User: What is the target, and where does the binder sit?

Advisor: The target is Prp, a ribosomal processing cysteine protease from Facklamia hominis. An 83-residue helical minibinder lies against one of its helices and the neighboring strands and loops, a site mixing hydrophobic and acidic side chains. All structures and binding effects here are computed predictions, not measurements.

User: The target sequence is: MIRIQIGLSSDQKQVRFIELKGHAEMADPGLDIVCAAVSSQIISLENSLDQLLSLETEVEIDDVHGGYLKLTIPHLDIKNRDHDIQLLCQHVILALTVTQESYPEYIQIKQVIA

The starting binder is: SRARLERRALILFWALRSAVPPGSEDGRLIREAHFYFGQDRFPEAKEPLRRALPRLEKANTPASRILTPRVKSLLAIIDRIES

Predicted structure:
Amino acid sequence: MIRIQIGLSSDQKQVRFIELKGHAEMADPGLDIVCAAVSSQIISLENSLDQLLSLETEVEIDDVHGGYLKLTIPHLDIKNRDHDIQLLCQHVILALTVTQESYPEYIQIKQVIA
Amino acid sequence: SRARLERRALILFWALRSAVPPGSEDGRLIREAHFYFGQDRFPEAKEPLRRALPRLEKANTPASRILTPRVKSLLAIIDRIES
């Protein structure tokens, strides 16, 4: 199972990070599909923030054990770009939610206060 | 930019390592590639991926058909980082 945590600001209006945990112990085609979908959605967010808004994100992985990725959206106090940043983040959250609805045994999404 | 290519490669390594069992031969090869990539040892990172690719192509399972284009994309990204 892939467990996703969406890190929110205290007022719950800003996405601060998306954290992905989990890996296969055995081969599972449903997990292959979910990992492909989730990685494409995360790449789309990272690429859109970089190319459309000139915002560099940070990616952390566990290169020893695997099965861990954290995408951190840096929060600059630039109010006129904050709307667009959060719109792109909410777009990806909706895409991940649709993936969870299609594959409920493979992916679980939880929102947490950062 | 090189930083963007590196971030994309890391996301693809996450996807591969999350989907492929770590105890499998392909899991070992992907882990080896990821180790060298993290050290900026790009030729050494490509070698285990090149060894995994024919194994995936020969297996021709639903899983290997999903993984094969991801490994090919990762090789292409590493080539671009080197250039």
């Amino acid at each position: 199972m892939i467990r996703i945590q969406i890190g929110l600001s205290s007022d719950q209006k800003q996405v601060r990070f998306i954290e992905l945990k989990g890996h296969a112990e055995m081969a599972d085609p449903g997990l292959d599909i979910v990992c492909a979908a989730v990685s494409s959605q995360i790449i789309s967010l990272e690429n859109s923030l970089d190319q459309l808004l000139s915002l560099e994100t940070e990616v952390e992985i566990d290169d020893v054990h695997g099965g861990y990725l954290k995408l951190t959206i840096p929060h600059l106090d630039i109010k006129n770009r904050d709307h667009d940043i959060q719109l792109l983040c909410q777009h990806v959250i909706l895409a991940l939610t649709v993936t969870q609805e299609s594959y409920p045994e493979y992916i679980q999404i939880k929102q947490v206060i950062a | 930019s090189r930083a963007r290519l590196e971030r994309r490669a890391l996301i693809l390594f996450w996807a591969l390592r999350s989907a492929v069992p770590p105890g499998s031969e392909d899991g070992r090869l992907i882990r080896e590639a990821h180790f060298y990539f993290g050290q900026d040892r790009f030729p050494e990172a490509k070698e285990p991926l090149r060894r995994a690719l024919p194994r995936l192509e020969k297996a021709n399972t639903p899983a290997s058909r999903i993984l094969t284009p991801r490994v090919k994309s990762l090789l292409a990204i590493i080539d671009r980082i080197e250039s």

What happens on changing the binder's arginine 7 to leucine?

Advisor: Arg7, in the first helix, forms salt bridges with the target's Glu46 and Asp50 and leans on Val59. The change is predicted to be severely damaging, and no reliable pose emerges. Leucine probably cannot replace a positive charge beside these acids.

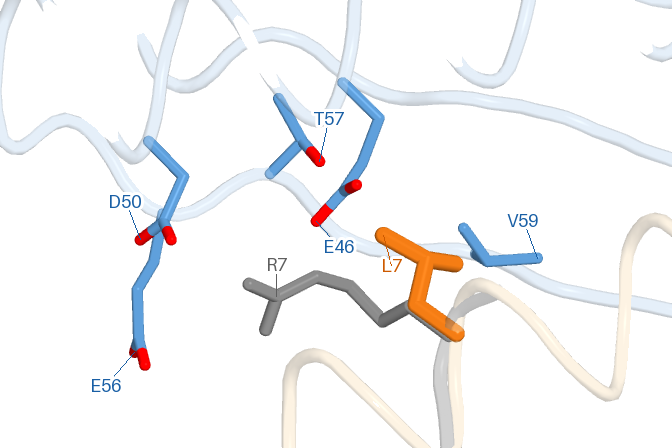
Arginine 7 to leucine, overlaid on the earlier pose near Glu46, Asp50 and Val59, with the old side chain gray, the new one orange and target residues blue. Dashes in these pictures mark polar contacts in a single prediction; the description keeps to bonds found in a majority of the models.

User: And leucine 12 to isoleucine?

Advisor: Leu12, in the same helix, rests against the target's Ile43. The design comes out about level in the prediction, so the start remains the running best. Isoleucine only grazes Ile43, suggesting that close packing here matters little.

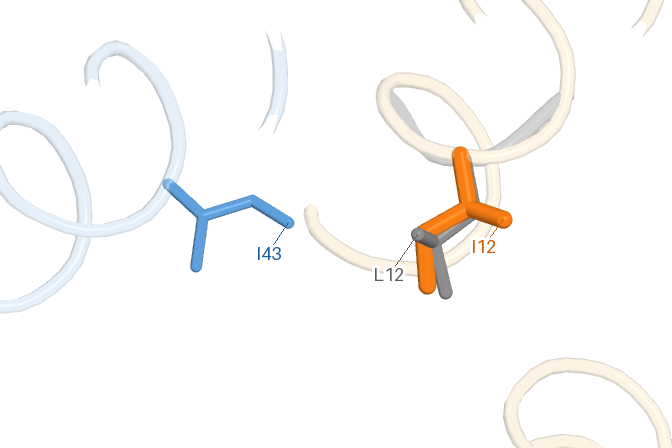
Leucine 12 to isoleucine, beside target Ile43.

User: What about isoleucine 66 to glutamine?

Advisor: Ile66, in the fourth helix, packs against the target's Asp32 and Ile33. This design comes out behind in the prediction. Glutamine merely brushes those residues and Ala36, so a useful hydrophobic contact seems to be lost.

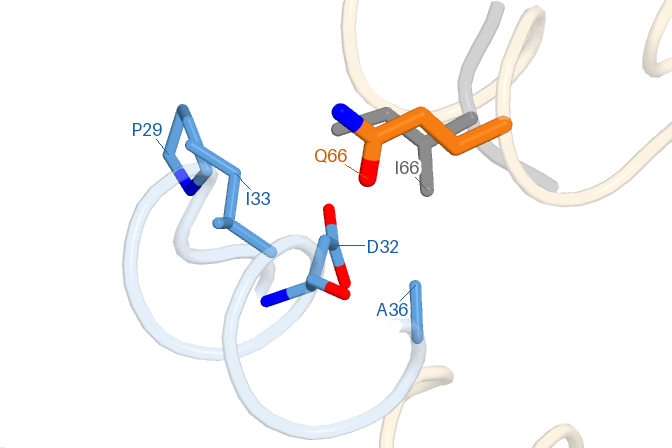
Isoleucine 66 to glutamine, near target Asp32, Ile33 and Ala36.

User: How does isoleucine 11 to valine fare?

Advisor: Ile11 sits among the target's Ser39, Ile42, Ile43, Val59 and Leu69. The change is predicted to be highly advantageous, and this becomes the running best. Valine keeps Ile43 and Val59. Binder Trp14 trades the target's Ile2 for Ile42, while binder Arg8 gains a salt bridge to Asp50. The smaller side chain may let the helix settle better.

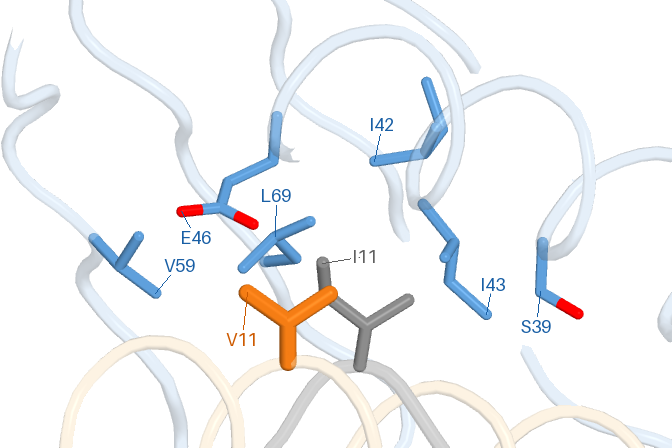
Isoleucine 11 to valine, among target Ile42, Ile43, Val59 and Leu69.

User: With Val11 in place, what does alanine 19 to glutamine do?

Advisor: Ala19, at the end of the first helix, now touches the target's Cys35 and Ala36. The prediction puts this design behind. Glutamine keeps only Ala36, and binder Pro62 and Ala63 lose their target contacts, perhaps because the longer side chain pushes the surfaces apart.

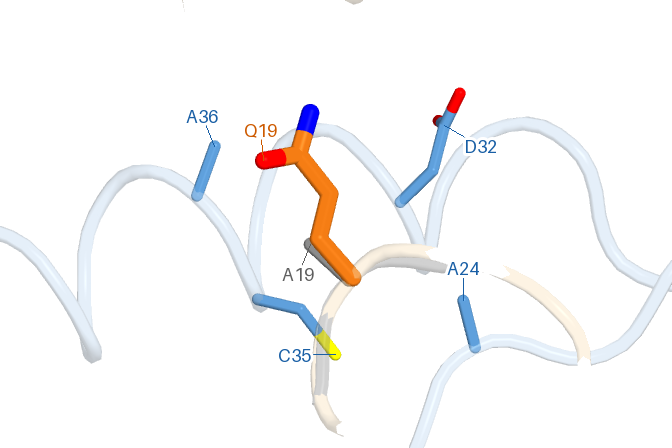
Alanine 19 to glutamine, near target Cys35 and Ala36.

User: What about arginine 70 to serine?

Advisor: In the running best, Arg70 reaches from the fourth helix to the target's Ile43. The design falls far behind in the prediction, without a dependable binding arrangement. Serine is probably too short to span the gap.

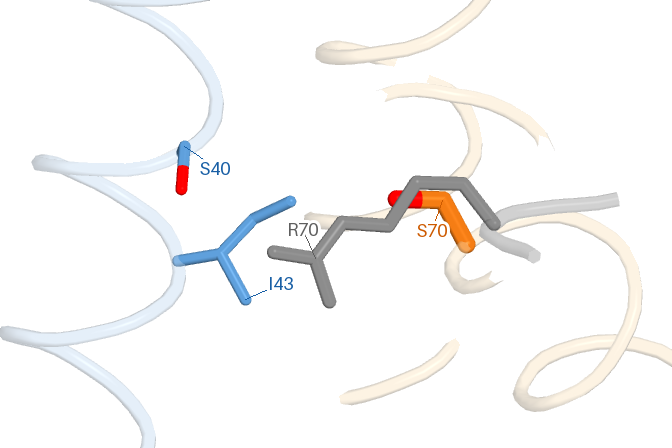
Arginine 70 to serine, with target Ser40 and Ile43.

User: And arginine 70 to glutamine?

Advisor: Replacing that same contact with Ile43 is predicted to be tolerated, though the running best keeps arginine. Glutamine still packs against Ile43 and hydrogen-bonds to the target's Ser40. Together with the serine result, this suggests that reach matters more here than charge.

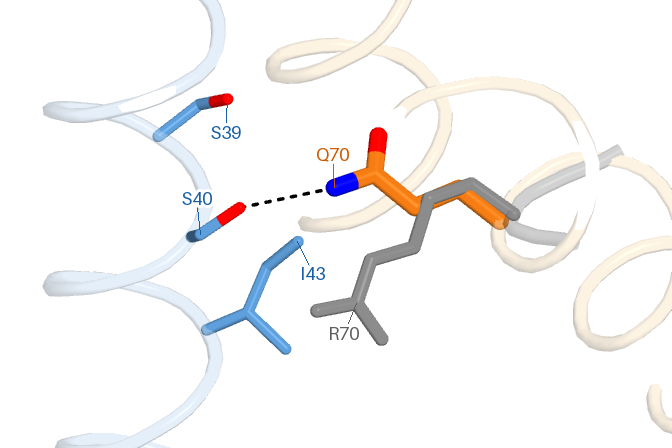
Arginine 70 to glutamine, beside target Ser39, Ser40 and Ile43.

User: What if arginine 8 to asparagine comes with leucine 12 to glutamate?

Advisor: Arg8 forms salt bridges with the target's Glu46 and Asp50 and a hydrogen bond with Asn47, while Leu12 touches Ile43. The pair is predicted to be very damaging, leaving the pose uncertain. Removing a positive charge and adding a negative one near an acidic patch could both hurt, but their effects cannot be separated.

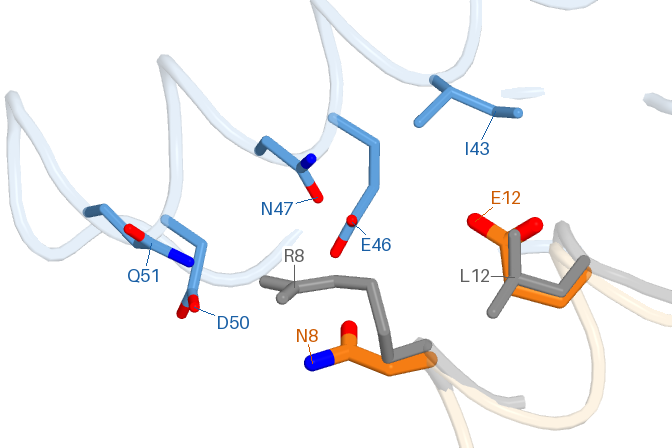
Arginine 8 to asparagine and leucine 12 to glutamate, overlaid on the earlier pose near target Ile43, Glu46, Asn47 and Asp50.

User: How about alanine 15 to glutamate?

Advisor: Ala15, in the first helix, lies against the target's Ile43. This design comes out far behind, and the prediction cannot place it with confidence. Glutamate likely forces both bulk and charge into a tight hydrophobic spot.

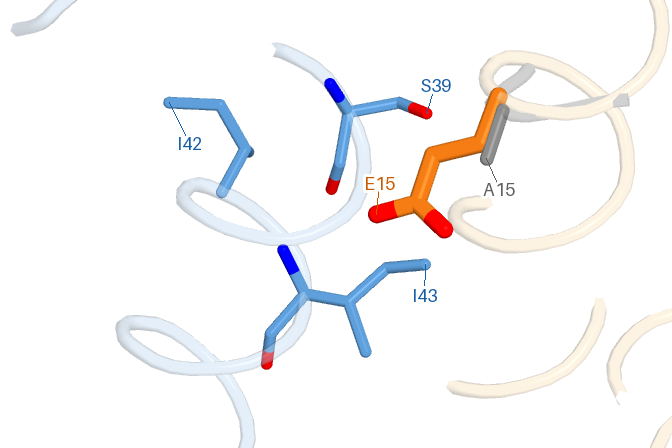
Alanine 15 to glutamate, overlaid on the earlier pose near target Ser39, Ile42 and Ile43.

User: What does alanine 19 to serine do?

Advisor: Ala19 still rests on the target's Cys35 and Ala36. The prediction is essentially unchanged, and alanine stays. Serine hydrogen-bonds to the backbone of Ala36, while binder Pro62 loses the target's Ile33. A polar group seems acceptable here if it is small.

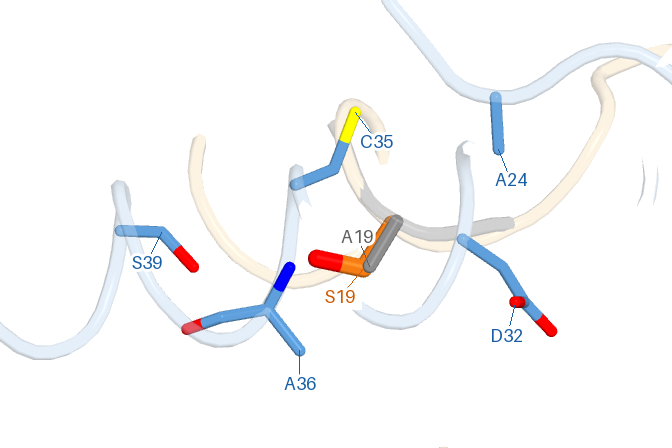
Alanine 19 to serine, near target Cys35, Ala36 and Ser39.

User: And alanine 19 to histidine?

Advisor: From the same starting contacts, Cys35 and Ala36, the design comes out far behind in the prediction. Histidine keeps both, but binder Pro21 and Pro22 lose the target's His23, Ala24 and Glu25. The ring may displace the binder's loop, consistent with limited room at position 19.

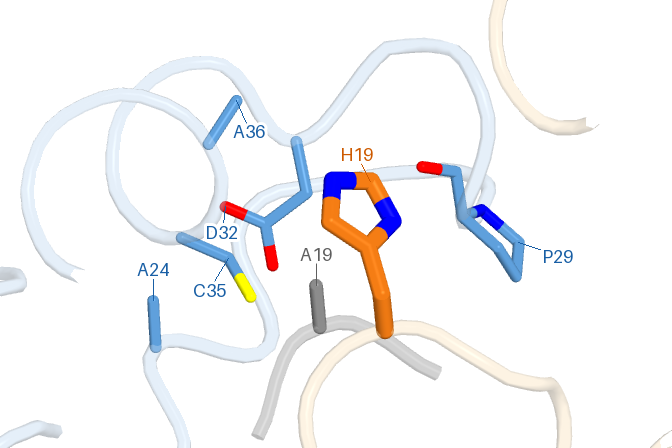
Alanine 19 to histidine, near target Ala24, Cys35 and Ala36.

User: What happens with tryptophan 14 to glycine?

Advisor: Trp14 extends from the first helix to the target's Leu20, Ser39, Ile42, Tyr68 and Leu69. Its removal is predicted to be severely damaging, and no credible pose remains. Glycine presumably leaves this largely hydrophobic pocket empty and may also loosen the helix.

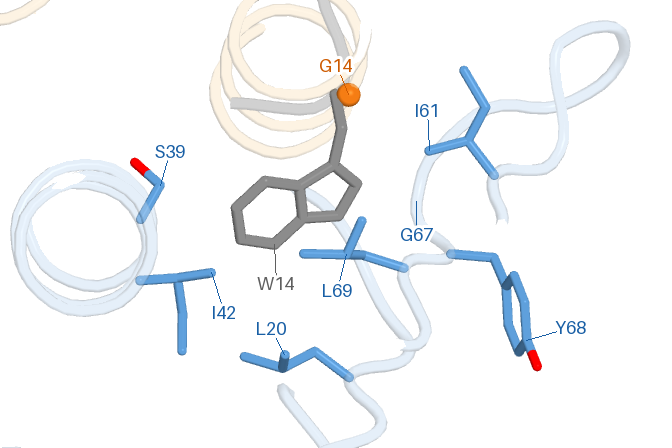
Tryptophan 14 to glycine, overlaid on the earlier pose among target Leu20, Ile42, Tyr68 and Leu69.

User: How about leucine 10 to isoleucine with proline 62 to lysine?

Advisor: Leu10, in the first helix, touches the target's Ile61, and Pro62, in the fourth, touches Ile33. Together the changes come out far behind in the prediction, with no trustworthy pose. Altered branching might fit Ile61 poorly, or lysine might disturb the packing on Ile33, but neither is isolated.

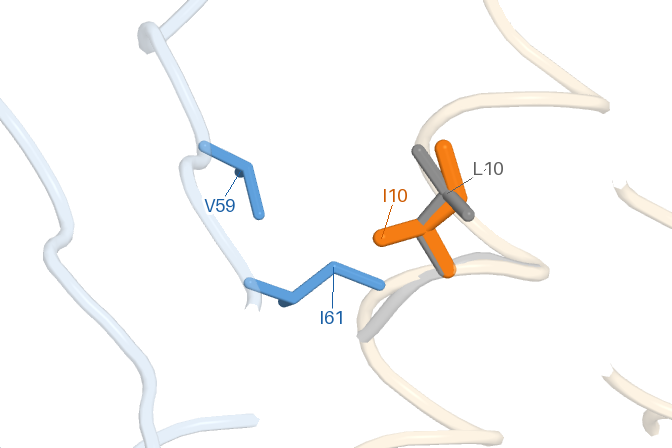
Leucine 10 to isoleucine, overlaid on the earlier pose beside target Val59 and Ile61.

User: And proline 21 to threonine?

Advisor: Pro21, in the loop after the first helix, packs against the target's Ala24, Glu25 and Met26. The prediction places this design far behind. Threonine makes no lasting contact, and binder Ala19 and Pro22 lose theirs too. Proline's rigid ring probably holds the loop in a shape that fits.

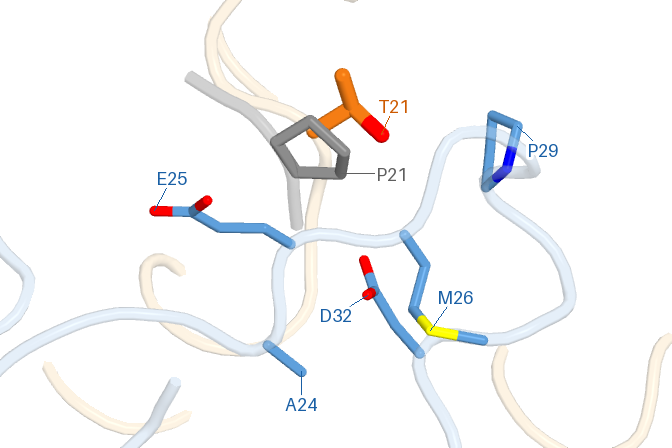
Proline 21 to threonine, near target Ala24, Glu25 and Met26.

User: What about alanine 63 to valine?

Advisor: Ala63, in the fourth helix, touches the target's Asp32 and Ile33. This change is predicted to be advantageous, giving a new running best. Valine keeps the same partners, while binder Ala19 loses Cys35 and Pro62 loses Ile33. A larger hydrophobic surface may help, though the contacts alone do not explain the gain.

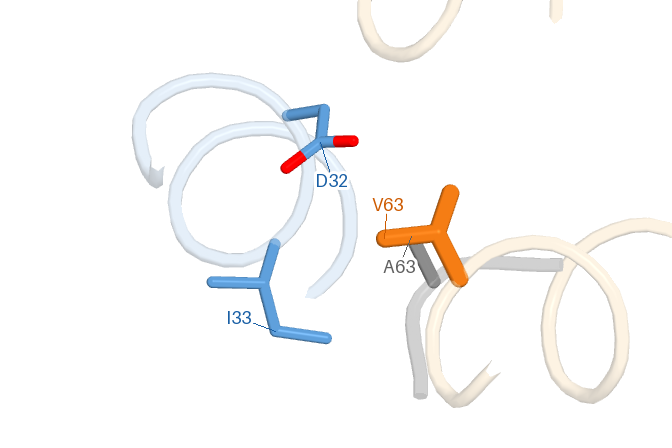
Alanine 63 to valine, beside target Asp32 and Ile33.

User: With Val11 and Val63 kept, how do alanine 15 to tyrosine and arginine 17 to tyrosine fare together?

Advisor: Ala15 packs against the target's Ile43, and Arg17 hydrogen-bonds to the backbone of its Asp63 and Val64. The combination is predicted to be very damaging, and the binder's placement becomes unreliable. Crowding at position 15 would fit the glutamate result, but losing Arg17's hydrogen bonds could also be responsible.

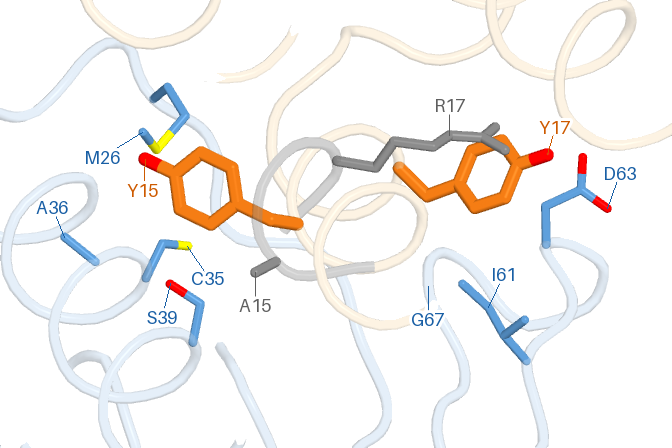
Alanine 15 to tyrosine and arginine 17 to tyrosine, overlaid on the earlier pose near target Ala36, Ser39, Ile61 and Asp63.

User: And arginine 8 to lysine with serine 18 to methionine?

Advisor: Arg8 pairs with the target's Glu46, Asp50 and Asn47, while Ser18 makes a backbone-to-backbone hydrogen bond with Ala24. The design comes out ahead in the prediction and becomes the running best. Lysine preserves the salt bridges and hydrogen bond. Methionine keeps the backbone bond and adds packing against the target's Ile2, Cys35 and Val38. That hydrophobic fit is a plausible reason, but neither change can be credited alone.

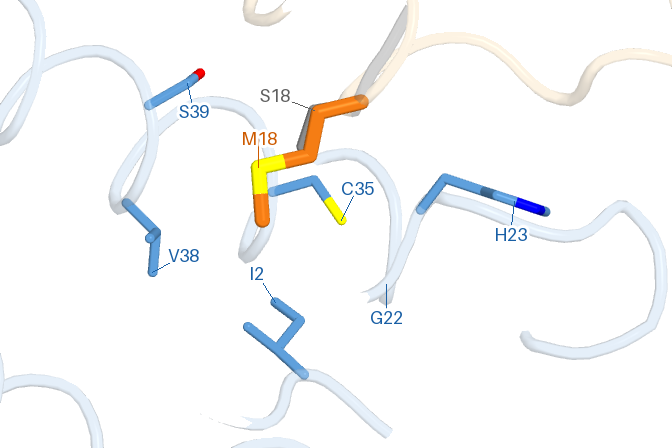
Serine 18 to methionine, among target Ile2, Cys35 and Val38.

User: Which design is best overall?

Advisor: The one carrying isoleucine 11 to valine, alanine 63 to valine, arginine 8 to lysine and serine 18 to methionine. It comes out far ahead of the start, with a confidently predicted interface.

Its sequence is: SRARLERKALVLFWALRMAVPPGSEDGRLIREAHFYFGQDRFPEAKEPLRRALPRLEKANTPVSRILTPRVKSLLAIIDRIES

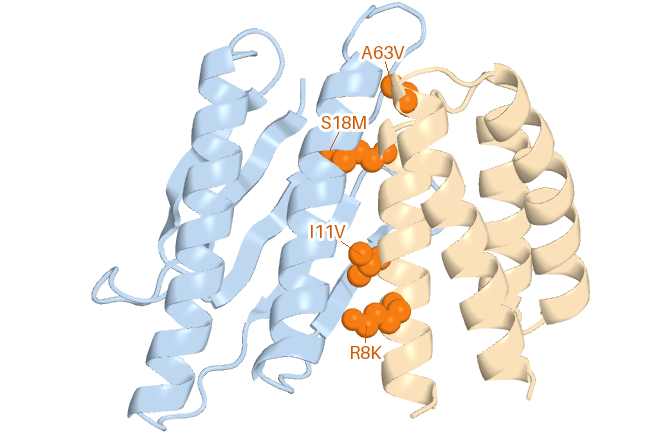
The final complex, with the target pale blue, the binder pale orange and side chains that differ from the start as orange spheres.

User: So what does this target want from a binder?

Advisor: The predictions favor a helix with a hydrophobic center and a positive end. Binder Trp14 fills the pocket by the target's Leu20, Ile42 and Leu69, and valine suits position 11 better than isoleucine. Binder Arg7 and a basic residue at 8 meet the target's Glu46 and Asp50. Met18 adds hydrophobic packing, although its benefit is seen only alongside Lys8.

Elsewhere on the binder, they favor small residues at 15 and 19, proline at 21, valine at 63 and isoleucine at 66 against the start of the target's helix, and a long polar side chain, arginine or glutamine, at 70. They argue against removing positive charge opposite the acidic patch, emptying the tryptophan pocket, loosening the proline loop, or adding bulk where the binder's alanines sit close to the target at 15 and 19.